Designing a nanobody against a Bacillus HEAT repeat protein

A helical surface that mixes leucines with lysines and aspartates poses an awkward chemical problem. A binder has to cover the oily side chains while leaving the neighboring charges either in water or beside a polar partner. The site studied here, on a HEAT repeat domain-containing protein from an unclassified Bacillus, was such a surface. All structures were computed, and each outcome came from comparing how a model rated the predicted interfaces, with nothing measured.

The target sequence, possibly one domain of the protein, was: MKKEILPVLLDVLKTDNILAIREVIDAIGFMCFYQKLHSSHQIIDALLLYLKTNFKDEVTRWKLVRAFESFNDINVIHTLLDIEKNDDQPIIRNEAKRSLGIINSRTGN

The starting nanobody was: QVQLQESGGGLVQAGGSLRLSCAASGRDISISGVGWYRQAPGKERELVATISSDGDTDYADSVRGRFTIARDNAKNTVYLQMNSLNPEDTAVYYCNALVRYRVTGRKDFYWGQGTQVTVSS

The two are predicted to dock like this:
Amino acid sequence: MKKEILPVLLDVLKTDNILAIREVIDAIGFMCFYQKLHSSHQIIDALLLYLKTNFKDEVTRWKLVRAFESFNDINVIHTLLDIEKNDDQPIIRNEAKRSLGIINSRTGN
Amino acid sequence: QVQLQESGGGLVQAGGSLRLSCAASGRDISISGVGWYRQAPGKERELVATISSDGDTDYADSVRGRFTIARDNAKNTVYLQMNSLNPEDTAVYYCNALVRYRVTGRKDFYWGQGTQVTVSS
């Protein structure tokens, strides 16, 4: 029987501990990037919904946008394009541009 | 024991309207946020609309101006009003919700079973 650590990390998103949530988003992003888990819909759907419905915390939003560099998903790409254009924080707009650049480099544009 | 029940799908002619519902049932719960997805045969699943706990909404460009997402917190229900439908809106529509348990403060992710929308020319 095979266990993956990513479902355990996603469990942290189910808490209301914002500091733990921020750290687990970084961990998920790091693991997906280096293990090349670019198409896990379970991970992508959870992170997308979290971003779209809990976006008031700028640090969490910035970390989610950074983690999105790992995912080959049309909804992630559309979300990053909207953030790059319209987010009120310059650092988050720049992070979206960087993540789009990484995705485009990986998928060949 | 939380369940999401989608309803309101069906067959409609182009230019018509439908209203989808996503109702969350369970003891002492609230909806933190909802996303509506759709998937047409042979296509990737598309996130079309989201609504936050504070009522903030967002829409995919493909539906902006035609679809409206709204929530009724007293009923733990989220609606997707779909106007000016065209055949390209034909898909199975799914709700994905983050639901909060009031007693513990924990949240969990749920998917509905999907409801078919078919738009004929």

Residues were numbered sequentially along each chain, not by an antibody scheme. At the start, the binder's framework held one part of the site: E44 lay against target I74, R45 formed a salt bridge with target D45, and R45 and L47 made backbone hydrogen bonds with target N75. Among the binder's variable loops, CDR2 faced target K52 to K56, while CDR3 reached target K14, A46 and L49. Each round edited the parent sequence, meaning the best binder so far.

Round 1. The edit D56F replaced a CDR2 aspartate that rested against target F55. It was predicted to be harmless but no help, and the parent sequence stayed. The new phenylalanine found no lasting contact, despite the aromatic ring nearby, which suggested that touching target F55 was worth little in this design.

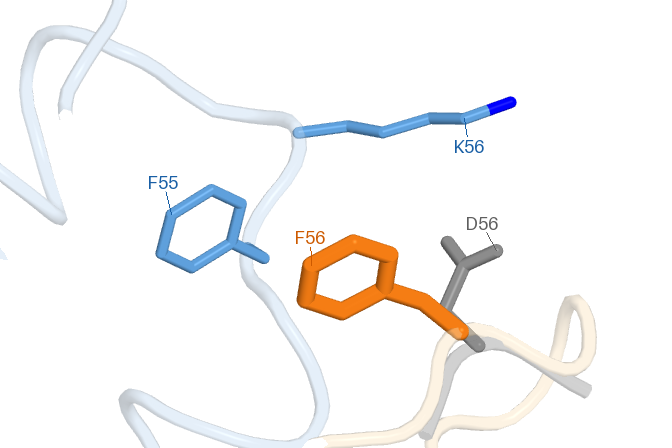
Binder edit D56F is shown near target F55 and K56, with the old side chain gray, the new one orange and target residues blue. The close-ups each come from a single predicted structure, whose polar contacts are dashed; a bond that most other predictions lack is treated as absent in the text.

Round 2. S30G in CDR1, S53T in CDR2 and V103T in CDR3 came together. Of the old residues, only S53 reached the target, grazing its T53. The variant scored above the parent sequence, and all three edits were carried forward. Binder T53 still only grazed target T53, the other two stayed out of contact, and binder D56 slipped off target F55. These contacts did not explain the gain.

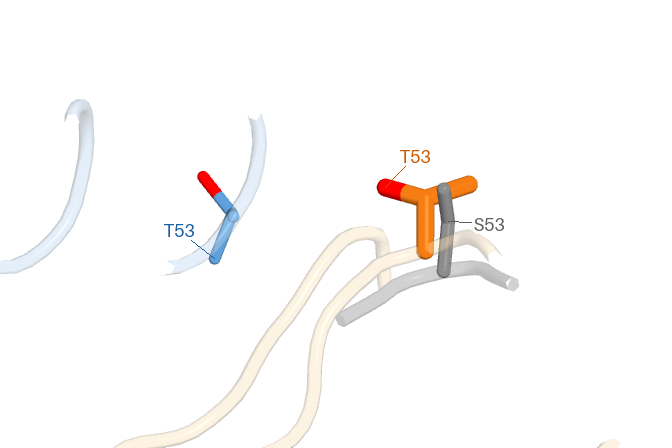
Binder edit S53T is shown beside target T53.

Round 3. T53S and D58N changed CDR2, and N96S changed CDR3. Binder T53 had brushed target T53, N96 had brushed target D45 and L49, and D58 had formed a salt bridge with target K52 while close to the like charge of target D82. The calculation strongly disfavored the set. No reliable binding arrangement emerged. Neutralizing D58 would have removed an attraction along with a repulsion, but its share of the loss could not be separated.

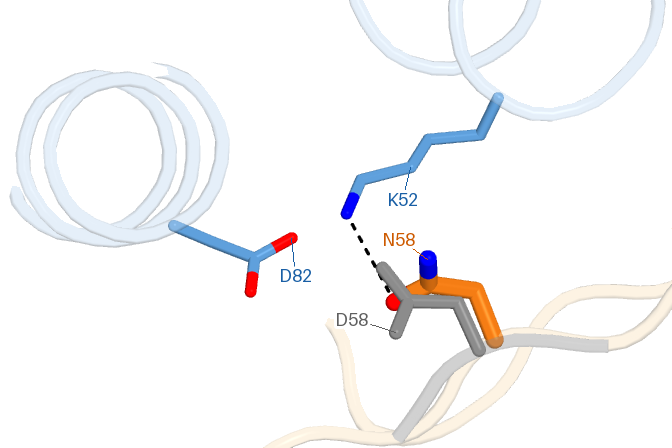
Binder edit D58N is shown with target K52 and D82.

Round 4. G33S in CDR1 accompanied N96V and F109I in CDR3. G33 had lightly touched target L49 and T53, N96 had skimmed target D45 and L49, and F109 had sat on target A46 and L49. By the model, this variant was far less likely to bind. It could not be placed with confidence. Isoleucine may have covered the nonpolar patch less well than a broad ring, or serine may have crowded the glycine's space.

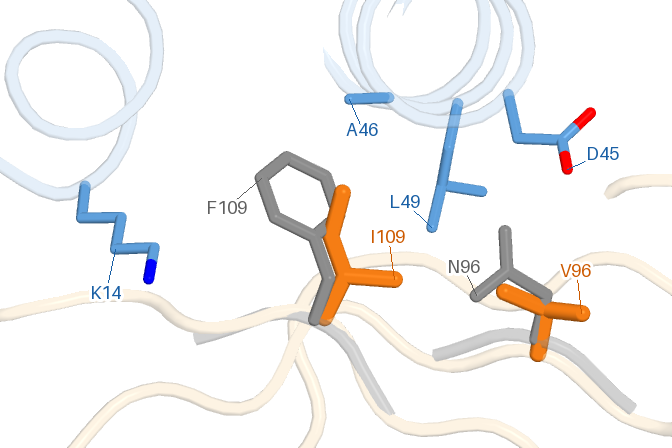
Binder edits F109I and N96V are overlaid on the parent's pose, near target K14, D45, A46 and L49.

Round 5. The edits were D58Q, N96V and D108E. D58 had paired with target K52, N96 had made glancing contact with target D45 and L49, and D108 in CDR3 had lain against target K14 in a salt bridge. The result scored below the parent sequence. Q58 hydrogen-bonded to target K52, V96 packed against target L49, and E108 kept the salt bridge. The framework gained contacts with target D45 and H41, while binder K107 lost a hydrogen bond to the backbone of target T15. That loss, or the missing charge at 58, may have outweighed the added packing.

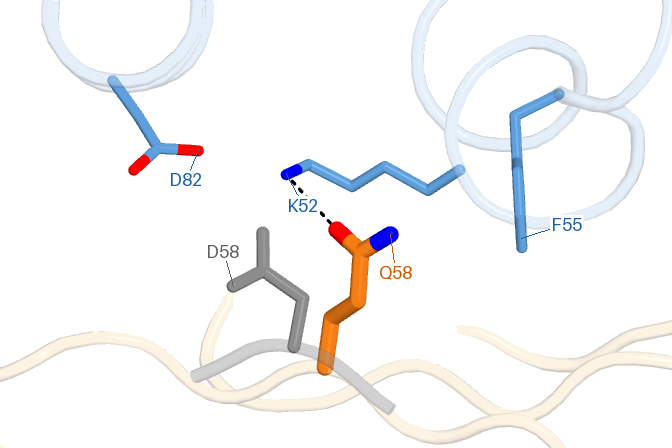
Binder edit D58Q is shown with target K52, F55 and D82.

Round 6. T50Y altered a CDR2 threonine that leaned on target K52. This edit was predicted to be very harmful. The model found no convincing complex, plausibly because a rigid tyrosine ring could not fit where threonine had met the helix.

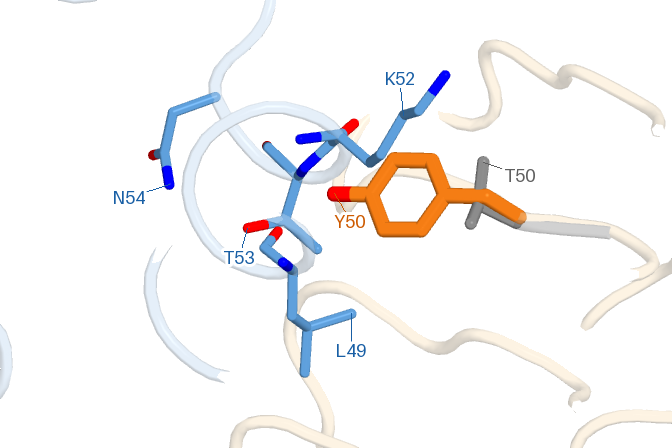
Binder edit T50Y is overlaid on the parent's pose, near target L49, K52, T53 and N54.

Round 7. G33Q gave a side chain to the CDR1 glycine that skimmed target L49 and T53. The variant scored far below the parent sequence. Its placement was too uncertain to read contacts. Glycine takes little room and permits unusual backbone angles, and a need for either property would fit both this result and the set containing G33S.

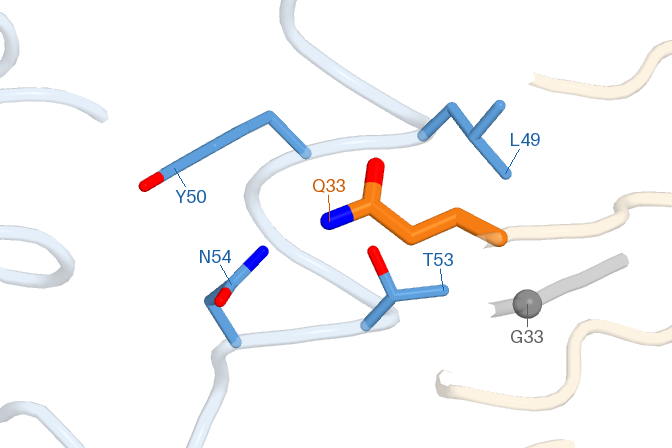
Binder edit G33Q is shown with target L49, Y50, T53 and N54.

Round 8. D56E in CDR2 was combined with L98S and R106L in CDR3. D56 had just reached target K56, L98 had grazed target L49, Y50 and T53, and R106 had formed a salt bridge with target D11. The combination was heavily disfavored by the calculation. E56 now rested on target F55, S98 grazed only target L49, and L106 lay on target T15 with no salt bridge. Binder K107 lost its bond to target T15, and F109 left target A46. A loosened CDR3 grip was a likely cause, though no edit was isolated.

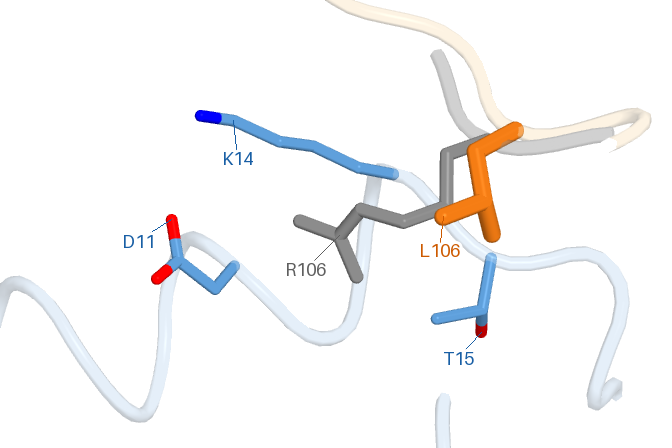
Binder edit R106L is shown with target D11, K14 and T15.

Round 9. This round made S52Q, K107R and D108T. S52 in CDR2 had packed against target T53. In CDR3, K107 had hydrogen-bonded to the backbone of target K14 and T15, and D108 had paired with the charge of target K14. Binding became much less likely, by the model. No dependable pose remained. Arginine preserved the charge at 107, so the lost acid at 108 and the added bulk at 52 were the more natural suspects.

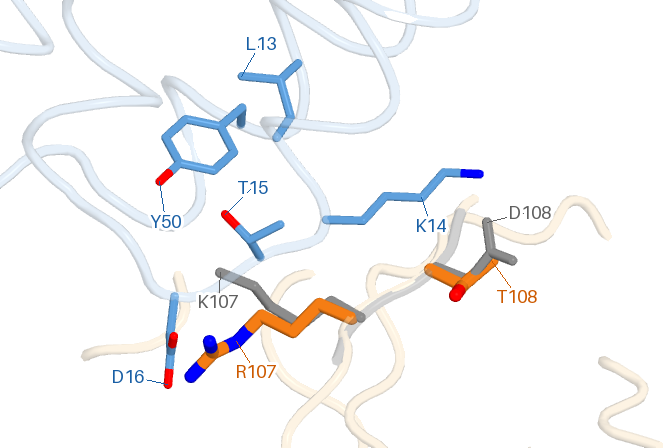
Binder edits K107R and D108T are overlaid on the parent's pose, near target L13, K14, T15 and D16.

Round 10. S52R alone replaced the serine lying against target T53. It scored far below the parent sequence, and the model could not settle on a complex. Together with the set containing S52Q, this suggested that position 52 had room only for a small side chain. Nearby target lysines may also have repelled arginine.

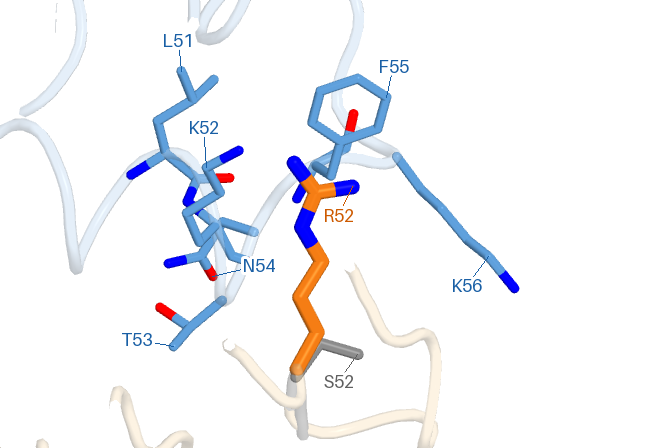
Binder edit S52R is overlaid on the parent's pose, beside target L51 through K56.

Round 11. V34A trimmed a CDR1 valine that just touched target L49. The calculation favored it, and it joined the parent sequence. A34 made only light contact with target L49 and T53. In the new parent, however, binder T53 hydrogen-bonded to the backbone of target T53, D56 formed a salt bridge with target K56, and F109 also reached target L13. The smaller residue may have helped indirectly, by letting the loops settle.

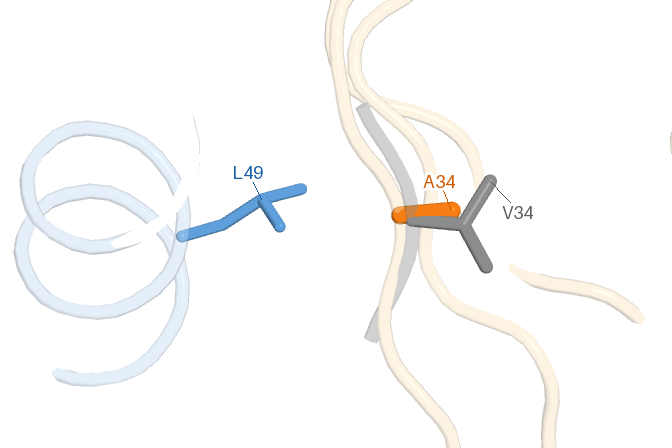
Binder edit V34A is shown beside target L49.

Round 12. T53V, D108T and F109W were made together. Binder T53 had bonded to the backbone of target T53, D108 had paired with target K14, and F109 had covered target L13, A46 and L49. The trio was predicted to be severely harmful, and it yielded no trustworthy pose. Threonine could not supply the salt bridge, and tryptophan may have been too large for the patch, but the blame could not be divided.

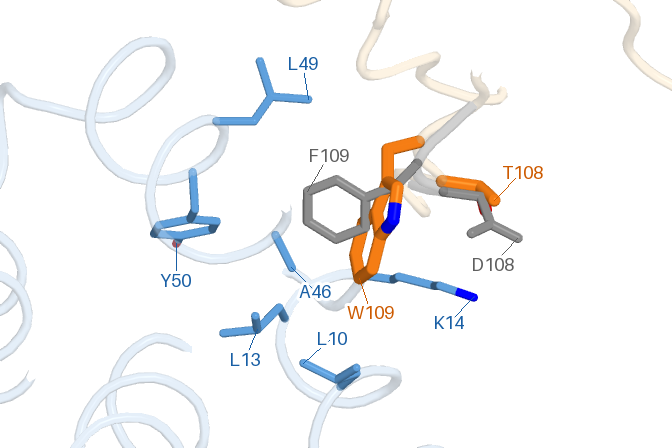
Binder edits F109W and D108T are shown with target L13, K14, A46 and L49.

Round 13. D56N, N96D and D108S removed two acids and added another. D56 and D108 had formed salt bridges with target K56 and K14, respectively, while N96 had brushed target D45 and L49. The model rated this variant far less likely to bind. Its contacts could not be determined. Giving up two charge pairs while putting an acid near target D45 offered a plausible electrostatic explanation.

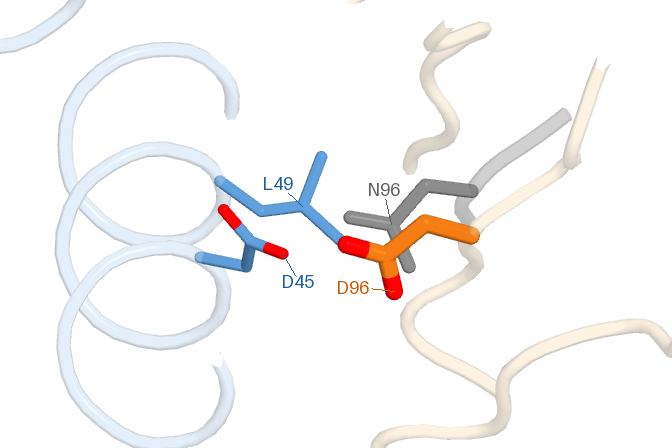
Binder edit N96D is shown with target D45 and L49.

Round 14. R106W replaced the CDR3 arginine paired with target D11. The edit was strongly disfavored by the calculation. Tryptophan spread over target D11, K14 and T15, and contacts appeared elsewhere, including a salt bridge from binder K107 to target D16. However, the charge pair with target D11 vanished, and binder L98 lost its packing on target L49 and T53. As with R106L, nonpolar contact seemed a poor substitute for the arginine's salt bridge.

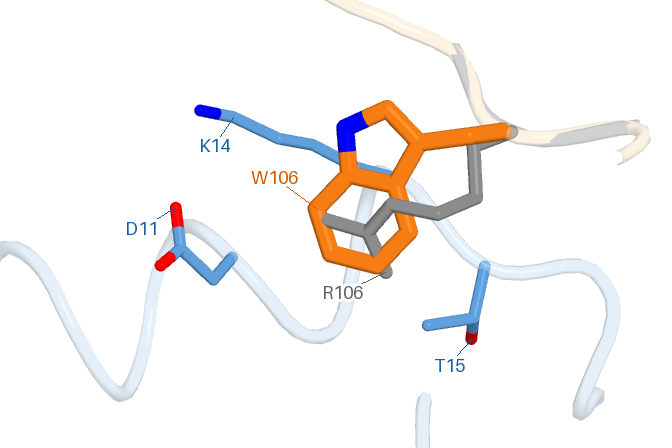
Binder edit R106W is shown with target D11, K14 and T15.

Round 15. T53R and D56G in CDR2 came with T103E in CDR3. Binder T53 had bonded to the backbone of target T53, D56 had paired with target K56, and T103 had no regular partner. This design scored far below the parent sequence. R53 kept the backbone-to-backbone bond but lost the other hydrogen bond, and neither G56 nor E103 held the target. Binder K107 traded target T15 for D16, L47 met target K52, and L98 again lost its packing. The missing polar contacts in CDR2 probably contributed.

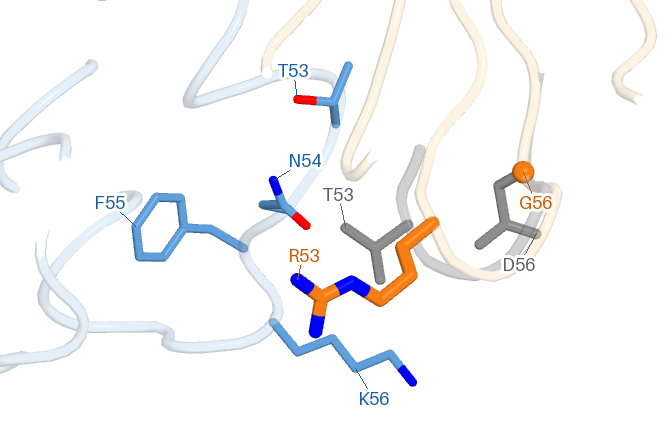
Binder edits T53R and D56G are shown with target T53 through K56.

Round 16. S32Q and G35I in CDR1 were joined by T50Q in CDR2. S32 had grazed target T53, G35 had grazed target L49, and T50 had leaned on target K52. The set was predicted to be helpful, and all three edits were kept. Q32 remained marginal, but I35 packed against target L49 and K52, while Q50 both lay against that lysine and hydrogen-bonded to it. Binder D54 and F109 gained packing on target K56 and K14, respectively, although D58 lost its salt bridge. Lysine has an oily stem and a charged tip, so I35 and Q50 may have served both parts, though neither was tested alone.

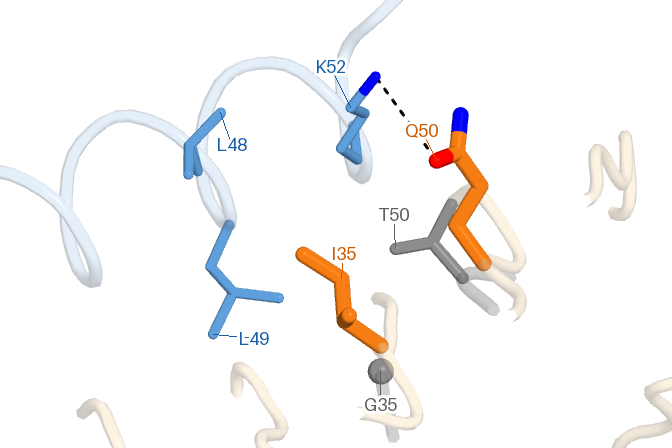
Binder edits G35I and T50Q are shown with target L48, L49 and K52.

Round 17. The edits were T53I, D54S and D108S. Binder T53 had bonded to the backbone of target T53, its CDR2 neighbor D54 had rested on target K56, and D108 had paired with target K14. The calculation disfavored them by a wide margin, and no reliable complex formed. Losing a hydroxyl and two acids beside lysines was a reasonable explanation. Every set that neutralized D108 fared very poorly, but each also contained other edits.

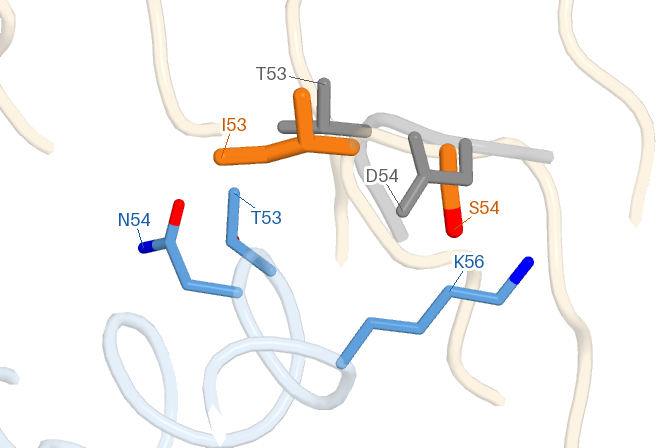
Binder edits T53I and D54S are overlaid on the parent's pose, near target T53, N54 and K56.

Round 18. I35Y changed the CDR1 isoleucine seated on target L49 and K52. By the model, the variant was much less likely to bind. Its position on the target was unresolved. The space that accepted isoleucine was probably too tight for a long aromatic ring with a polar tip.

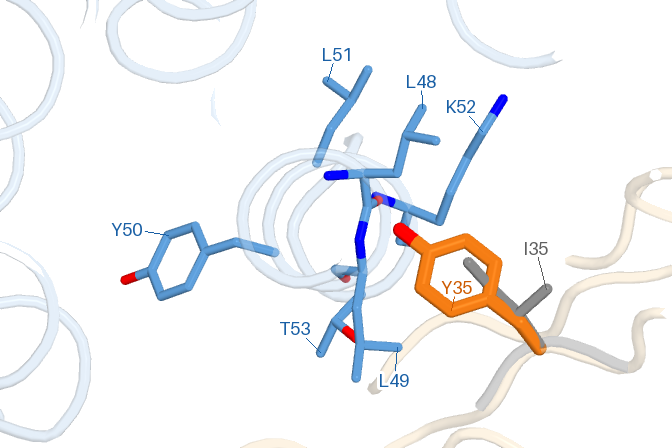
Binder edit I35Y is overlaid on the parent's pose, beside target L48 through T53.

The best design came from round 16 and carried S30G, S32Q, V34A, G35I, T50Q, S53T and V103T. It scored far above the starting nanobody, and its interface was predicted with confidence.

Its sequence was: QVQLQESGGGLVQAGGSLRLSCAASGRDIGIQGAIWYRQAPGKERELVAQISTDGDTDYADSVRGRFTIARDNAKNTVYLQMNSLNPEDTAVYYCNALVRYRTTGRKDFYWGQGTQVTVSS

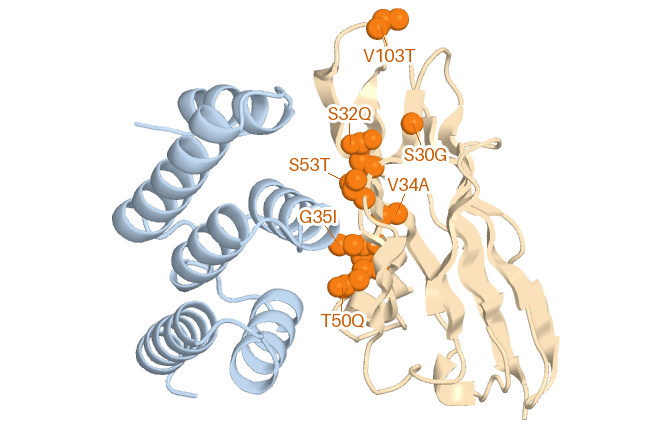
The whole final complex is shown with the target pale blue, the binder pale orange and the side chains that differ from the start as orange spheres.

Overall, the predictions favored a binder with a closely fitted nonpolar center. Binder I35, L98 and F109 gathered around target L49, with aliphatic side chains at the first two positions and phenylalanine at the third. Beside them, a flexible polar Q50 met target K52, and a small S52 and a hydrogen-bonding T53 met target T53. Small residues at binder 33 and 34 were also preferred. Framework E44, R45, L47 and W111 held target D45, I74 and N75, but were never edited.

Around that center, the predictions favored complementary charges. The clearest case was arginine at binder 106 for target D11. An acid at 108 for target K14 was supported only by combined edits, and the case for an acid at 56 facing target K56 was weaker, since it had been dispensable at the start. The calculation disfavored tyrosine at binder 35 or 50, long side chains at 33 or 52, and exchanging the charge at 106 for nonpolar bulk, even when that exchange created new contacts.